Designing a minibinder for a D-erythrulose reductase-like protein

The target was a D-erythrulose reductase-like protein from Leptotrombidium deliense.

Target sequence: MIDNRRDGCAIVNLSSMVSHVATPAISVYGASKAAIDQITQTAALELGKYQIRVNAVNPGPVMTQILKEAPKGVINEIIGRMPLQRIARVNDLANFTAYLLSDKADMITGACIPIDGGYTAC

Starting binder: GSALRIFVIRSKDPEMYRFFVEEVLRRLGDDFDTFRFIVLLSSPEAAEAFRRVRDRTPHVEAIFELA

Folding the sequences together gives this model.
Amino acid sequence: MIDNRRDGCAIVNLSSMVSHVATPAISVYGASKAAIDQITQTAALELGKYQIRVNAVNPGPVMTQILKEAPKGVINEIIGRMPLQRIARVNDLANFTAYLLSDKADMITGACIPIDGGYTAC
Amino acid sequence: GSALRIFVIRSKDPEMYRFFVEEVLRRLGDDFDTFRFIVLLSSPEAAEAFRRVRDRTPHVEAIFELA
Repeated sequence: MIDNRRDGCAIVNLSSMVSHVATPAISVYGASKAAIDQITQTAALELGKYQIRVNAVNPGPVMTQILKEAPKGVINEIIGRMPLQRIARVNDLANFTAYLLSDKADMITGACIPIDGGYTAC
Repeated sequence: GSALRIFVIRSKDPEMYRFFVEEVLRRLGDDFDTFRFIVLLSSPEAAEAFRRVRDRTPHVEAIFELA
């Protein structure tokens, strides 16, 4: 990661949690999110002098095998709490993660960005 | 290219890391000649899924994070 890298180097931490779909996963999800956010912010601070960017993507509920096995009432309750009223797909996460890794995000470091349809804003 | 890109996936969900890695790389595909990618994975299942992606995208490397 030495000086002549105009494209720089970039790290994205993905907190791809196994959701406890049968519970509001705030307690387990929140603890893991907080740890990832702290690691991301600390690494961004320490690695910035090497022109290394460090960011995190914090997905909310994602349509995965674990979520597909959840009772449909639980899924509907999660959706009802979301401003966008739909569960994210992997493509939604991939779009933004690819942007953060690209050279178009050269001034973005230390960011911990939820991609959750607004679930955590409420 | 020469620029290094790293993404760290801390998940035991095989569908998440296998499909996600493939979709991220597909979206960055036009830039593969300008970037090298390292993926840090937290499980043997993730490593297996990554090896399949690496075989299709020769600029991608994998490093296990043991913790």

All structures and binding outcomes here were computed, and none was measured.

1. With R10D/M16F, the mutant was predicted to outperform the starting binder by a wide margin. The start had no reliable docked position. Now D10, on the binder's first strand, formed a salt bridge with target K33, while F16, on its first helix, nestled against target V62, M63, T64, V90 and L93. An aromatic ring plausibly suited that largely hydrophobic patch, though either swap could have driven the gain. This mutant became the parent sequence.

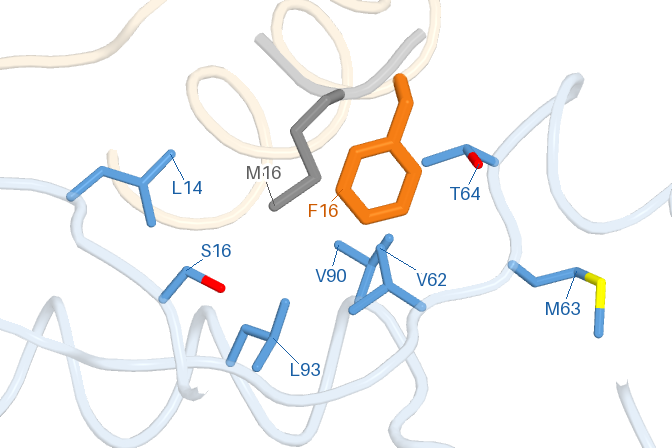
M16F beside target V62, M63, T64, V90 and L93, with the old side chain in gray, the new one in orange and target residues in blue. Here and below, any dashes link polar atoms that lie close in one sampled model; the description keeps to bonds found in a majority of the models.

2. For V8T/F20I, the prediction was much weaker binding, so the parent sequence stayed. Strand residue T8 kept valine's backbone hydrogen bonds to target V12 and L14 and added a hydrogen bond to target N13. On the helix, I20 touched target L93 and A94 as phenylalanine had, plus V90. A few contacts shifted elsewhere, but nothing at the swapped sites explained the drop.

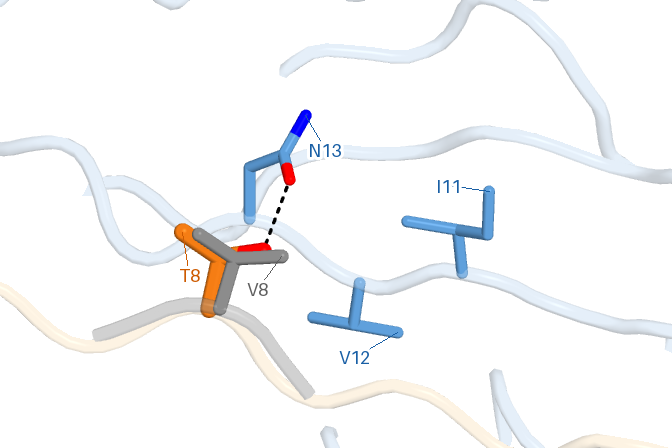
V8T with target I11, V12 and N13.

3. The affinity of F16H/F19N/F20V/V24A was estimated to be far below that of the parent sequence. These four helix residues had covered a target surface that included V62, V90, L93, A94, T97 and A98. With smaller or more polar replacements, the binder no longer docked convincingly, probably because so much hydrophobic packing went at once.

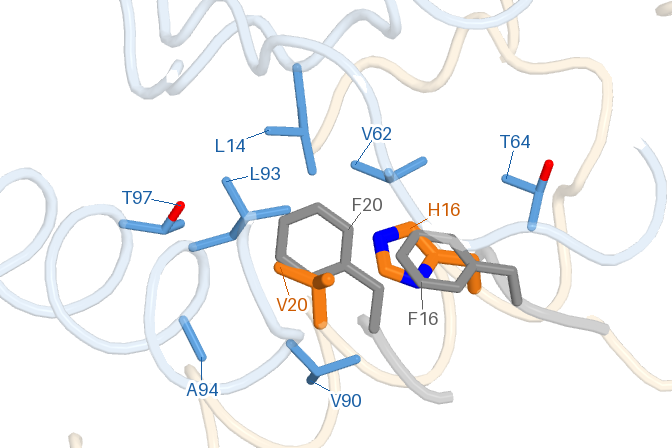
F16H and F20V near target V62, V90, L93, A94 and T97.

4. I6V/L40F left the parent sequence as much the better predicted binder. V6 retained the backbone bonds to target A10 and V12 and still touched target I11, while position 40, on the second strand, made no lasting target contact either way. Binder L4 lost a backbone bond to target G8. Valine, one carbon shorter than isoleucine, may have supported the paired strands less well.

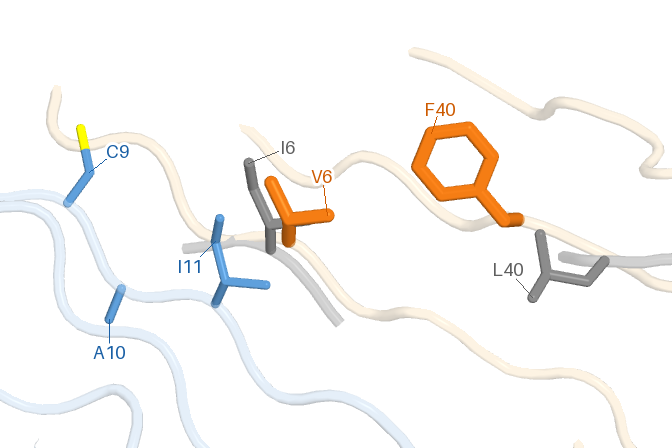
I6V and L40F, with target C9, A10 and I11.

5. A3G/F7L came out ahead in predicted binding and became the parent sequence. Loop position 3 merely grazed the target, at G8 before and D7 after. On the strand, F7 had touched target V12 and T97; L7 kept only V12, and binder F20 picked up T97. The smaller leucine may have let the helix settle closer, although its effect could not be separated from the glycine's.

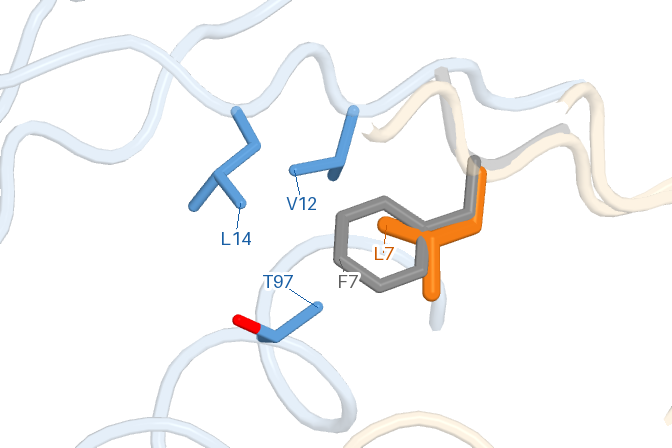
F7L with target V12, L14 and T97.

6. V8T/E23Q was estimated to bind far more weakly than the parent sequence. T8 again held its backbone bonds and hydrogen-bonded to target N13, this time without packing against it. On the helix, E23 had rested on target V90, whereas Q23 only brushed target N91 and A94. Binder D10's salt bridge also disappeared. The new polar contact evidently did not offset the other changes.

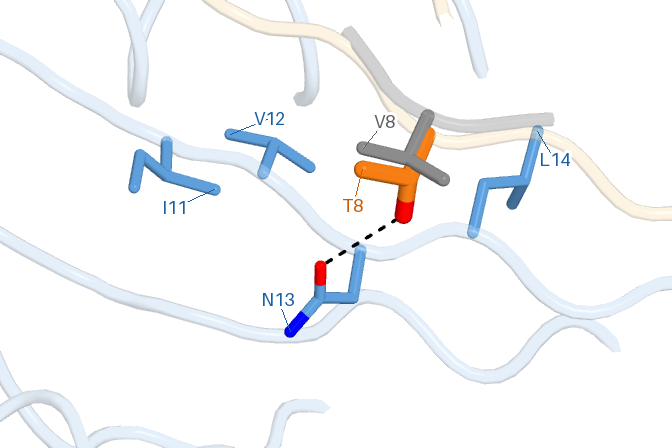
V8T with target I11, V12, N13 and L14.

7. Pairing I6V/V8T also left the parent sequence far ahead in the predictions. Both strand positions kept their backbone bonds and their packing on target I11 and N13, and T8 added its hydrogen bond. Farther along, binder I9, K12 and D13 lost touch with target L14, Y29 and T64, respectively. That hinted at a looser fit where the strand led into the loop.

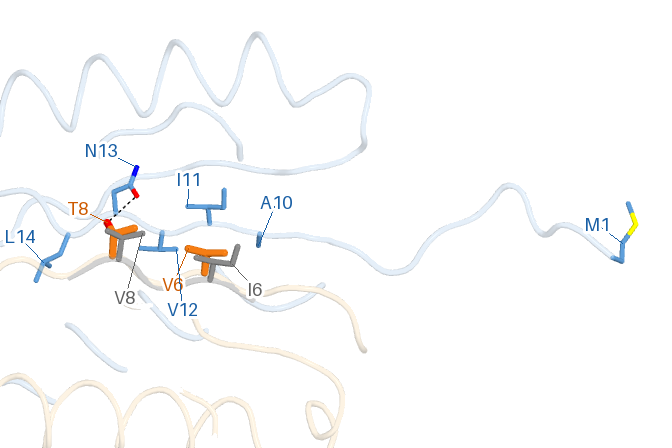
I6V and V8T along target A10 through L14.

8. For I6V/F32Y, the computed verdict was much worse. V6 preserved isoleucine's contacts and added target M1, while Y32 reached target S102 from a loop position that had made no stable contact. Against those gains, binder D10 lost its salt bridge and binder R5 came near the like-charged target R53. Those indirect changes may have outweighed the extra packing.

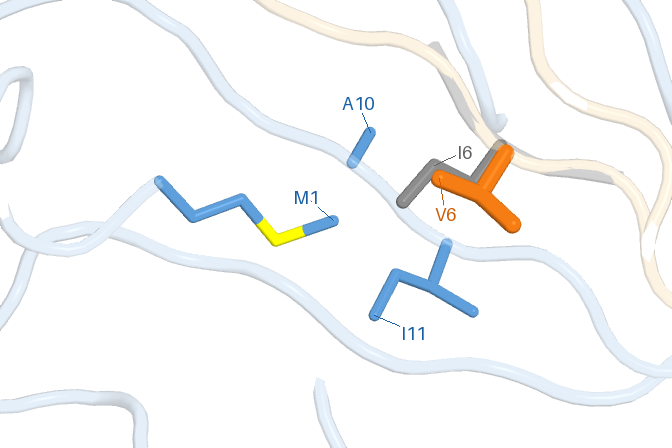
I6V with target M1, A10 and I11.

9. The estimated affinity of G3S/L4A/F20Q/E23Y fell far short of the parent sequence's. S3 scarcely met the target, and A4 kept its backbone bond to target A10 but lost leucine's packing on target C9. Q20 gave up target T97 and hydrogen-bonded to the backbone of target V90, while Y23 spread over target V90, N91 and A94. Putting a polar amide against hydrophobic L93 and A94 on the target was one plausible cost.

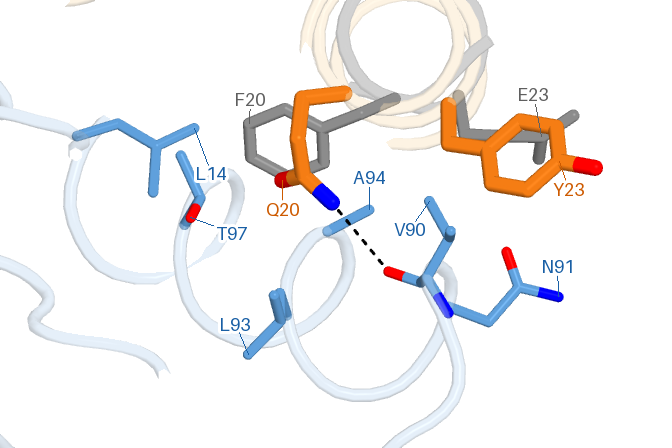
F20Q and E23Y near target V90, N91, L93, A94 and T97.

10. With S11T/A67Q, the parent sequence remained the better predicted binder. Neither position, one ending the first strand and the other ending the chain, touched the target consistently before or after. Binder S2 gained a hydrogen bond to target D7, and binder K12 left target Y29. These small shifts offered no clear explanation.

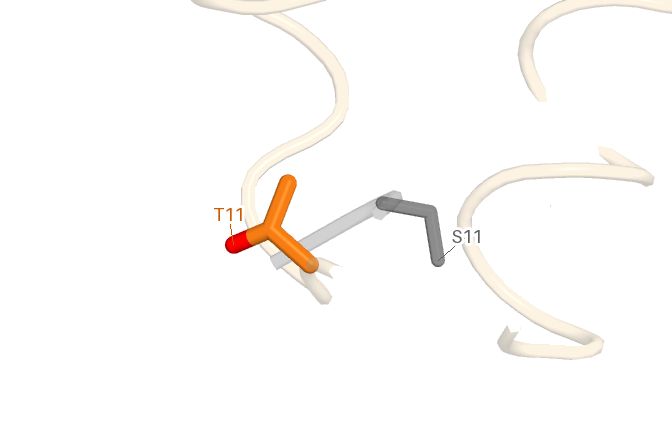
S11T, with no target residue close enough to show.

11. V24M/R27T drew a much poorer binding prediction. M24 covered the same target residues as valine: A94, T97 and A98. R27 had hydrogen-bonded to target N91 and N95 while lying across A94 and A98, but T27 kept only the N95 bond and the A98 contact. Threonine probably lacked the reach to span this stretch of target helix, and methionine may also have fitted less neatly.

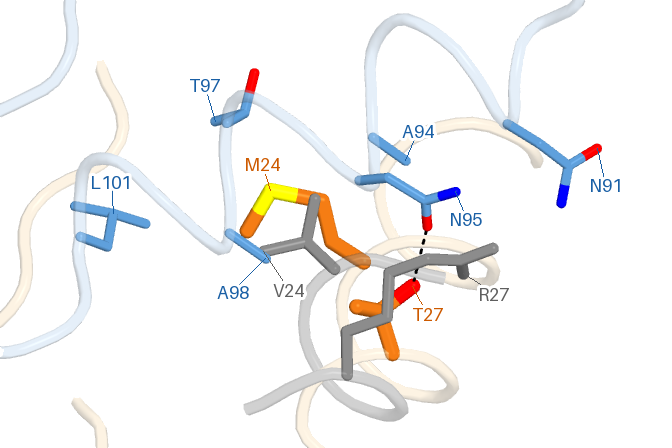
V24M and R27T with target N91, A94, N95, T97 and A98.

12. L4M/L7A was estimated to have far lower affinity than the parent sequence. M4 held the backbone bond to target A10 but no longer packed against target C9, and A7 hardly reached target V12, where leucine had rested. Binder Y17 also lost target L14. The strand seemed to need side-chain packing in addition to its backbone bonds.

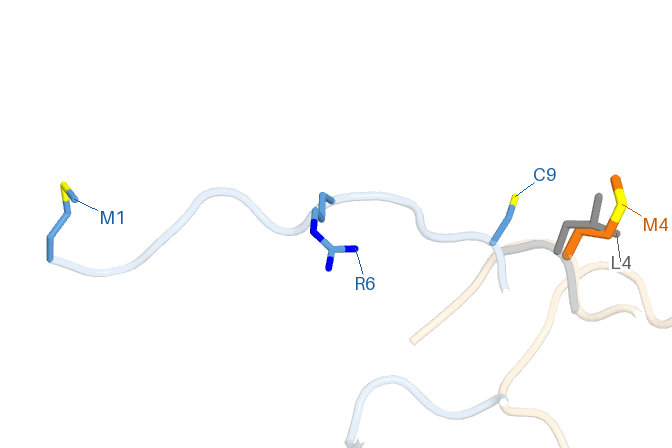
L4M with target M1, R6 and C9.

13. R5K/V8D/F19H/R36F was predicted to roughly match the parent sequence, which was retained. K5 kept arginine's hydrogen bonds to the backbone of target G8 and L101 but lost the salt bridge to target D103. D8 and H19 preserved their predecessors' contacts, with target V12, N13 and L14 and with target V90, respectively. Position 36 stayed out of the interface. Since aspartate was tolerated at position 8, polarity alone could not explain the V8T mutants.

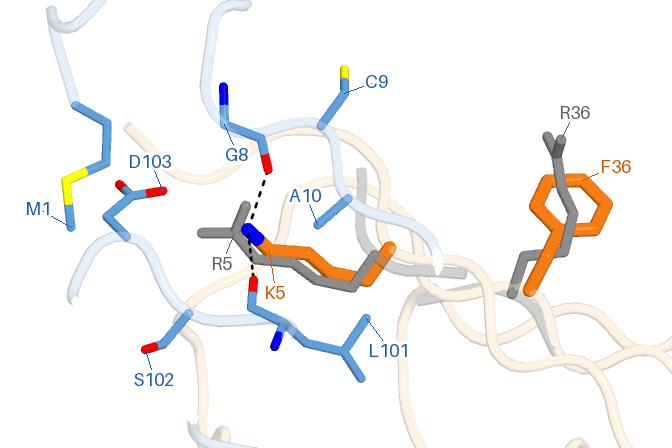
R5K and R36F, with target G8, L101, S102 and D103.

14. For I6L/D10I/E23L/V24A, the prediction was far worse, with no dependable binding arrangement. The swaps reshaped the side chain against target I11, removed the charge paired with target K33, replaced the glutamate on target V90 and shortened the contact with target A94, T97 and A98. Disturbing strand and helix together may have been too much, but no single swap could be blamed.

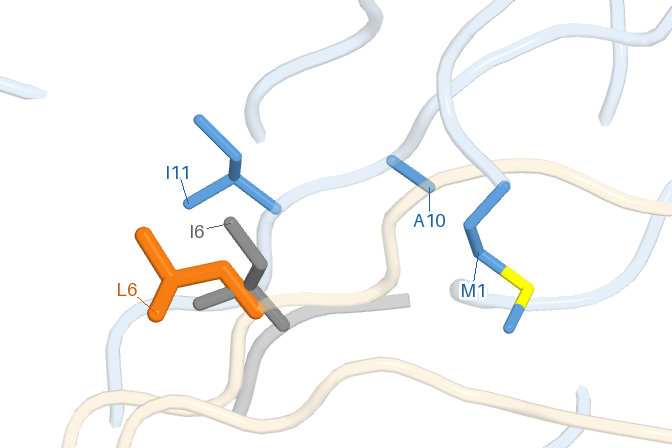
I6L with target M1, A10 and I11.

15. The estimated affinity of F20Y/V24K was far below the parent sequence's, and again the binder found no convincing placement. F20 and V24 had together covered target L93, A94, T97 and A98. Adding a hydroxyl and a long, charged side chain likely brought crowding and poorly solvated polar groups to this mostly nonpolar surface.

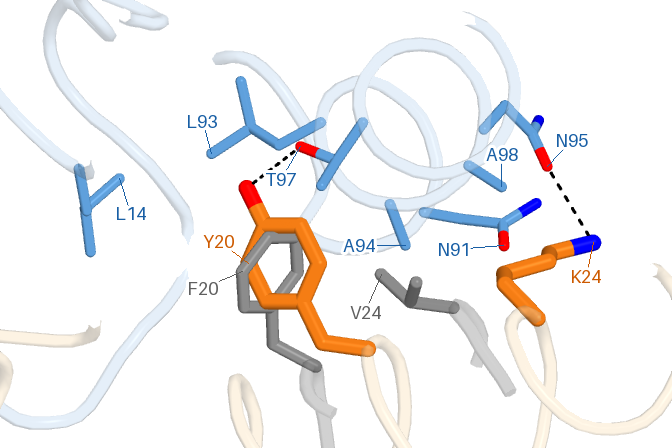
F20Y and V24K near target L93, A94, T97 and A98.

16. With G1S/S11T/F19Q/F20I, the mutant was predicted to outperform the parent sequence, and it took over that role. S1 only grazed the target, T11 made no lasting contact, and Q19 stayed on target V90. I20 kept target L93 and A94, dropped T97, and gained L14 and V90. Binder L7 now reached target L14 and T97, while D10 traded its salt bridge for a backbone bond to target L14. Closer packing between the two leucines and isoleucine may have helped. S11T and F20I had each appeared in a losing mutant, so context apparently mattered.

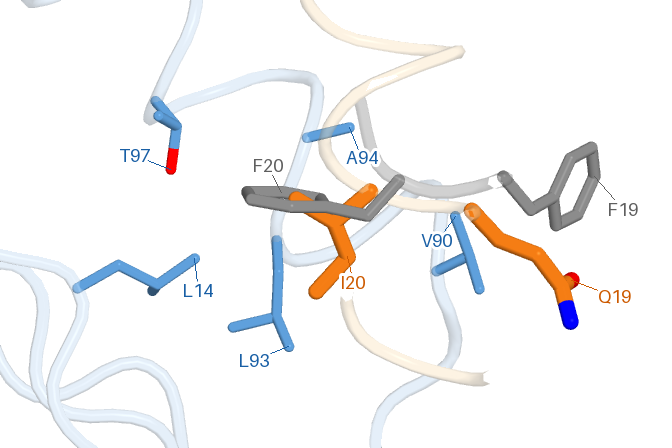
F19Q and F20I with target L14, V90, L93, A94 and T97.

17. S1P/L4F/F16D/R27D came out far behind in predicted binding. P1 lost a faint contact, and F4 kept leucine's contacts. F16 had lain against target V62, R89, V90 and L93, but D16 touched only target T64. D27 still met target N95 and A98, without arginine's hydrogen bonds to N91 and N95. The short, charged aspartates probably could replace neither the ring's packing nor the arginine's reach.

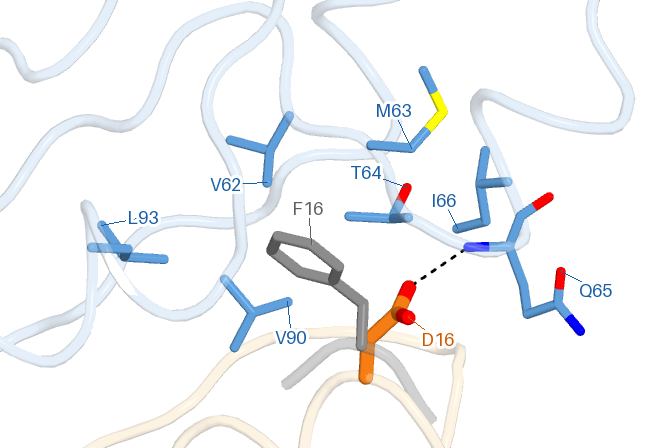
F16D with target V62, T64, V90 and L93.

18. The affinity of G3S/L4A/R5T/V8I was estimated to be close to that of the parent sequence, which stayed in place. The strand slid along its partner: T5 took over binder I6's backbone bonds to target A10 and V12 and its packing on I11, giving up arginine's contacts with target L101 and D103. S3 bonded to target A10, A4 moved from target C9 to L101, and I8 only skimmed target L14. An alternative strand pairing apparently made up for the lost contacts.

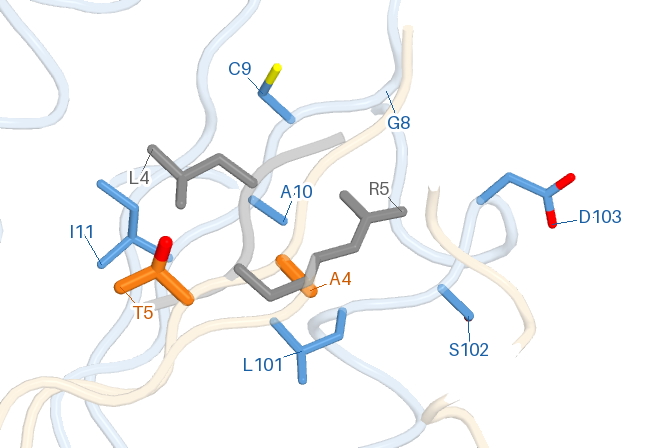
L4A and R5T with target C9, A10, I11, L101 and D103.

19. I6V/F32Y, now made on the newer parent sequence, left that parent far ahead as a predicted binder. V6 kept its contacts with target A10, I11 and V12, and Y32 stayed clear of the target. Binder D13, F16 and Y17 lost target T64, R89 and L14, respectively, though F16 gained T64. The contacts did not readily explain so large a drop.

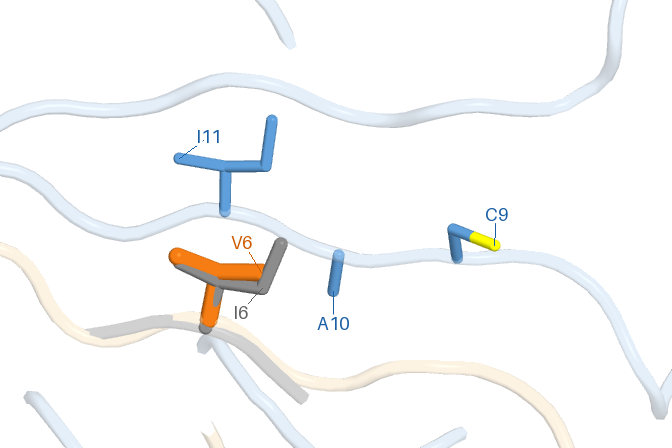
I6V with target C9, A10 and I11.

The best design was mutant 16, predicted to bind far better than the start. It carried R10D/M16F, A3G/F7L and G1S/S11T/F19Q/F20I.

Final binder: SSGLRILVIDTKDPEFYRQIVEEVLRRLGDDFDTFRFIVLLSSPEAAEAFRRVRDRTPHVEAIFELA

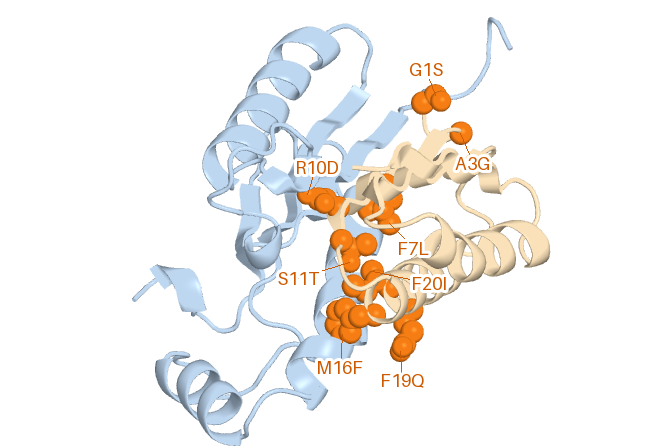
The final complex, with the target in pale blue, the binder in pale orange and side chains that differ from the start as orange spheres.

For this target, the predictions favor a strand and a helix working together. Binder positions 4, 6, 8 and 10 pair through their backbones with target A10, V12 and L14. Along that strand, the preferred arrangement has leucine at 4 against target C9, isoleucine at 6 against target I11, and leucine at 7 against target V12, L14 and T97. Arginine at 5 reaches target L101 and D103, although its salt bridge appears dispensable, as does the one from position 10.

On the helix, the predictions favor hydrophobic side chains: phenylalanine at 16 against target V62, V90 and L93, isoleucine at 20 against target L14, V90, L93 and A94, and compact valine at 24 against target A94, T97 and A98. Binder Y17 and L28 extend that packing. A long hydrogen-bond donor, arginine at 27, suits target N91 and N95, while position 19 accepts polar residues.

The predictions argue against polar or charged side chains at 16, 20 and 24, alanine at 7 or 24, and short residues at 27. Every mutant containing I6V or V8T also fared far worse, even with its backbone bonds at those positions intact. Because no swap was tested alone, all these preferences remain inferences from combinations.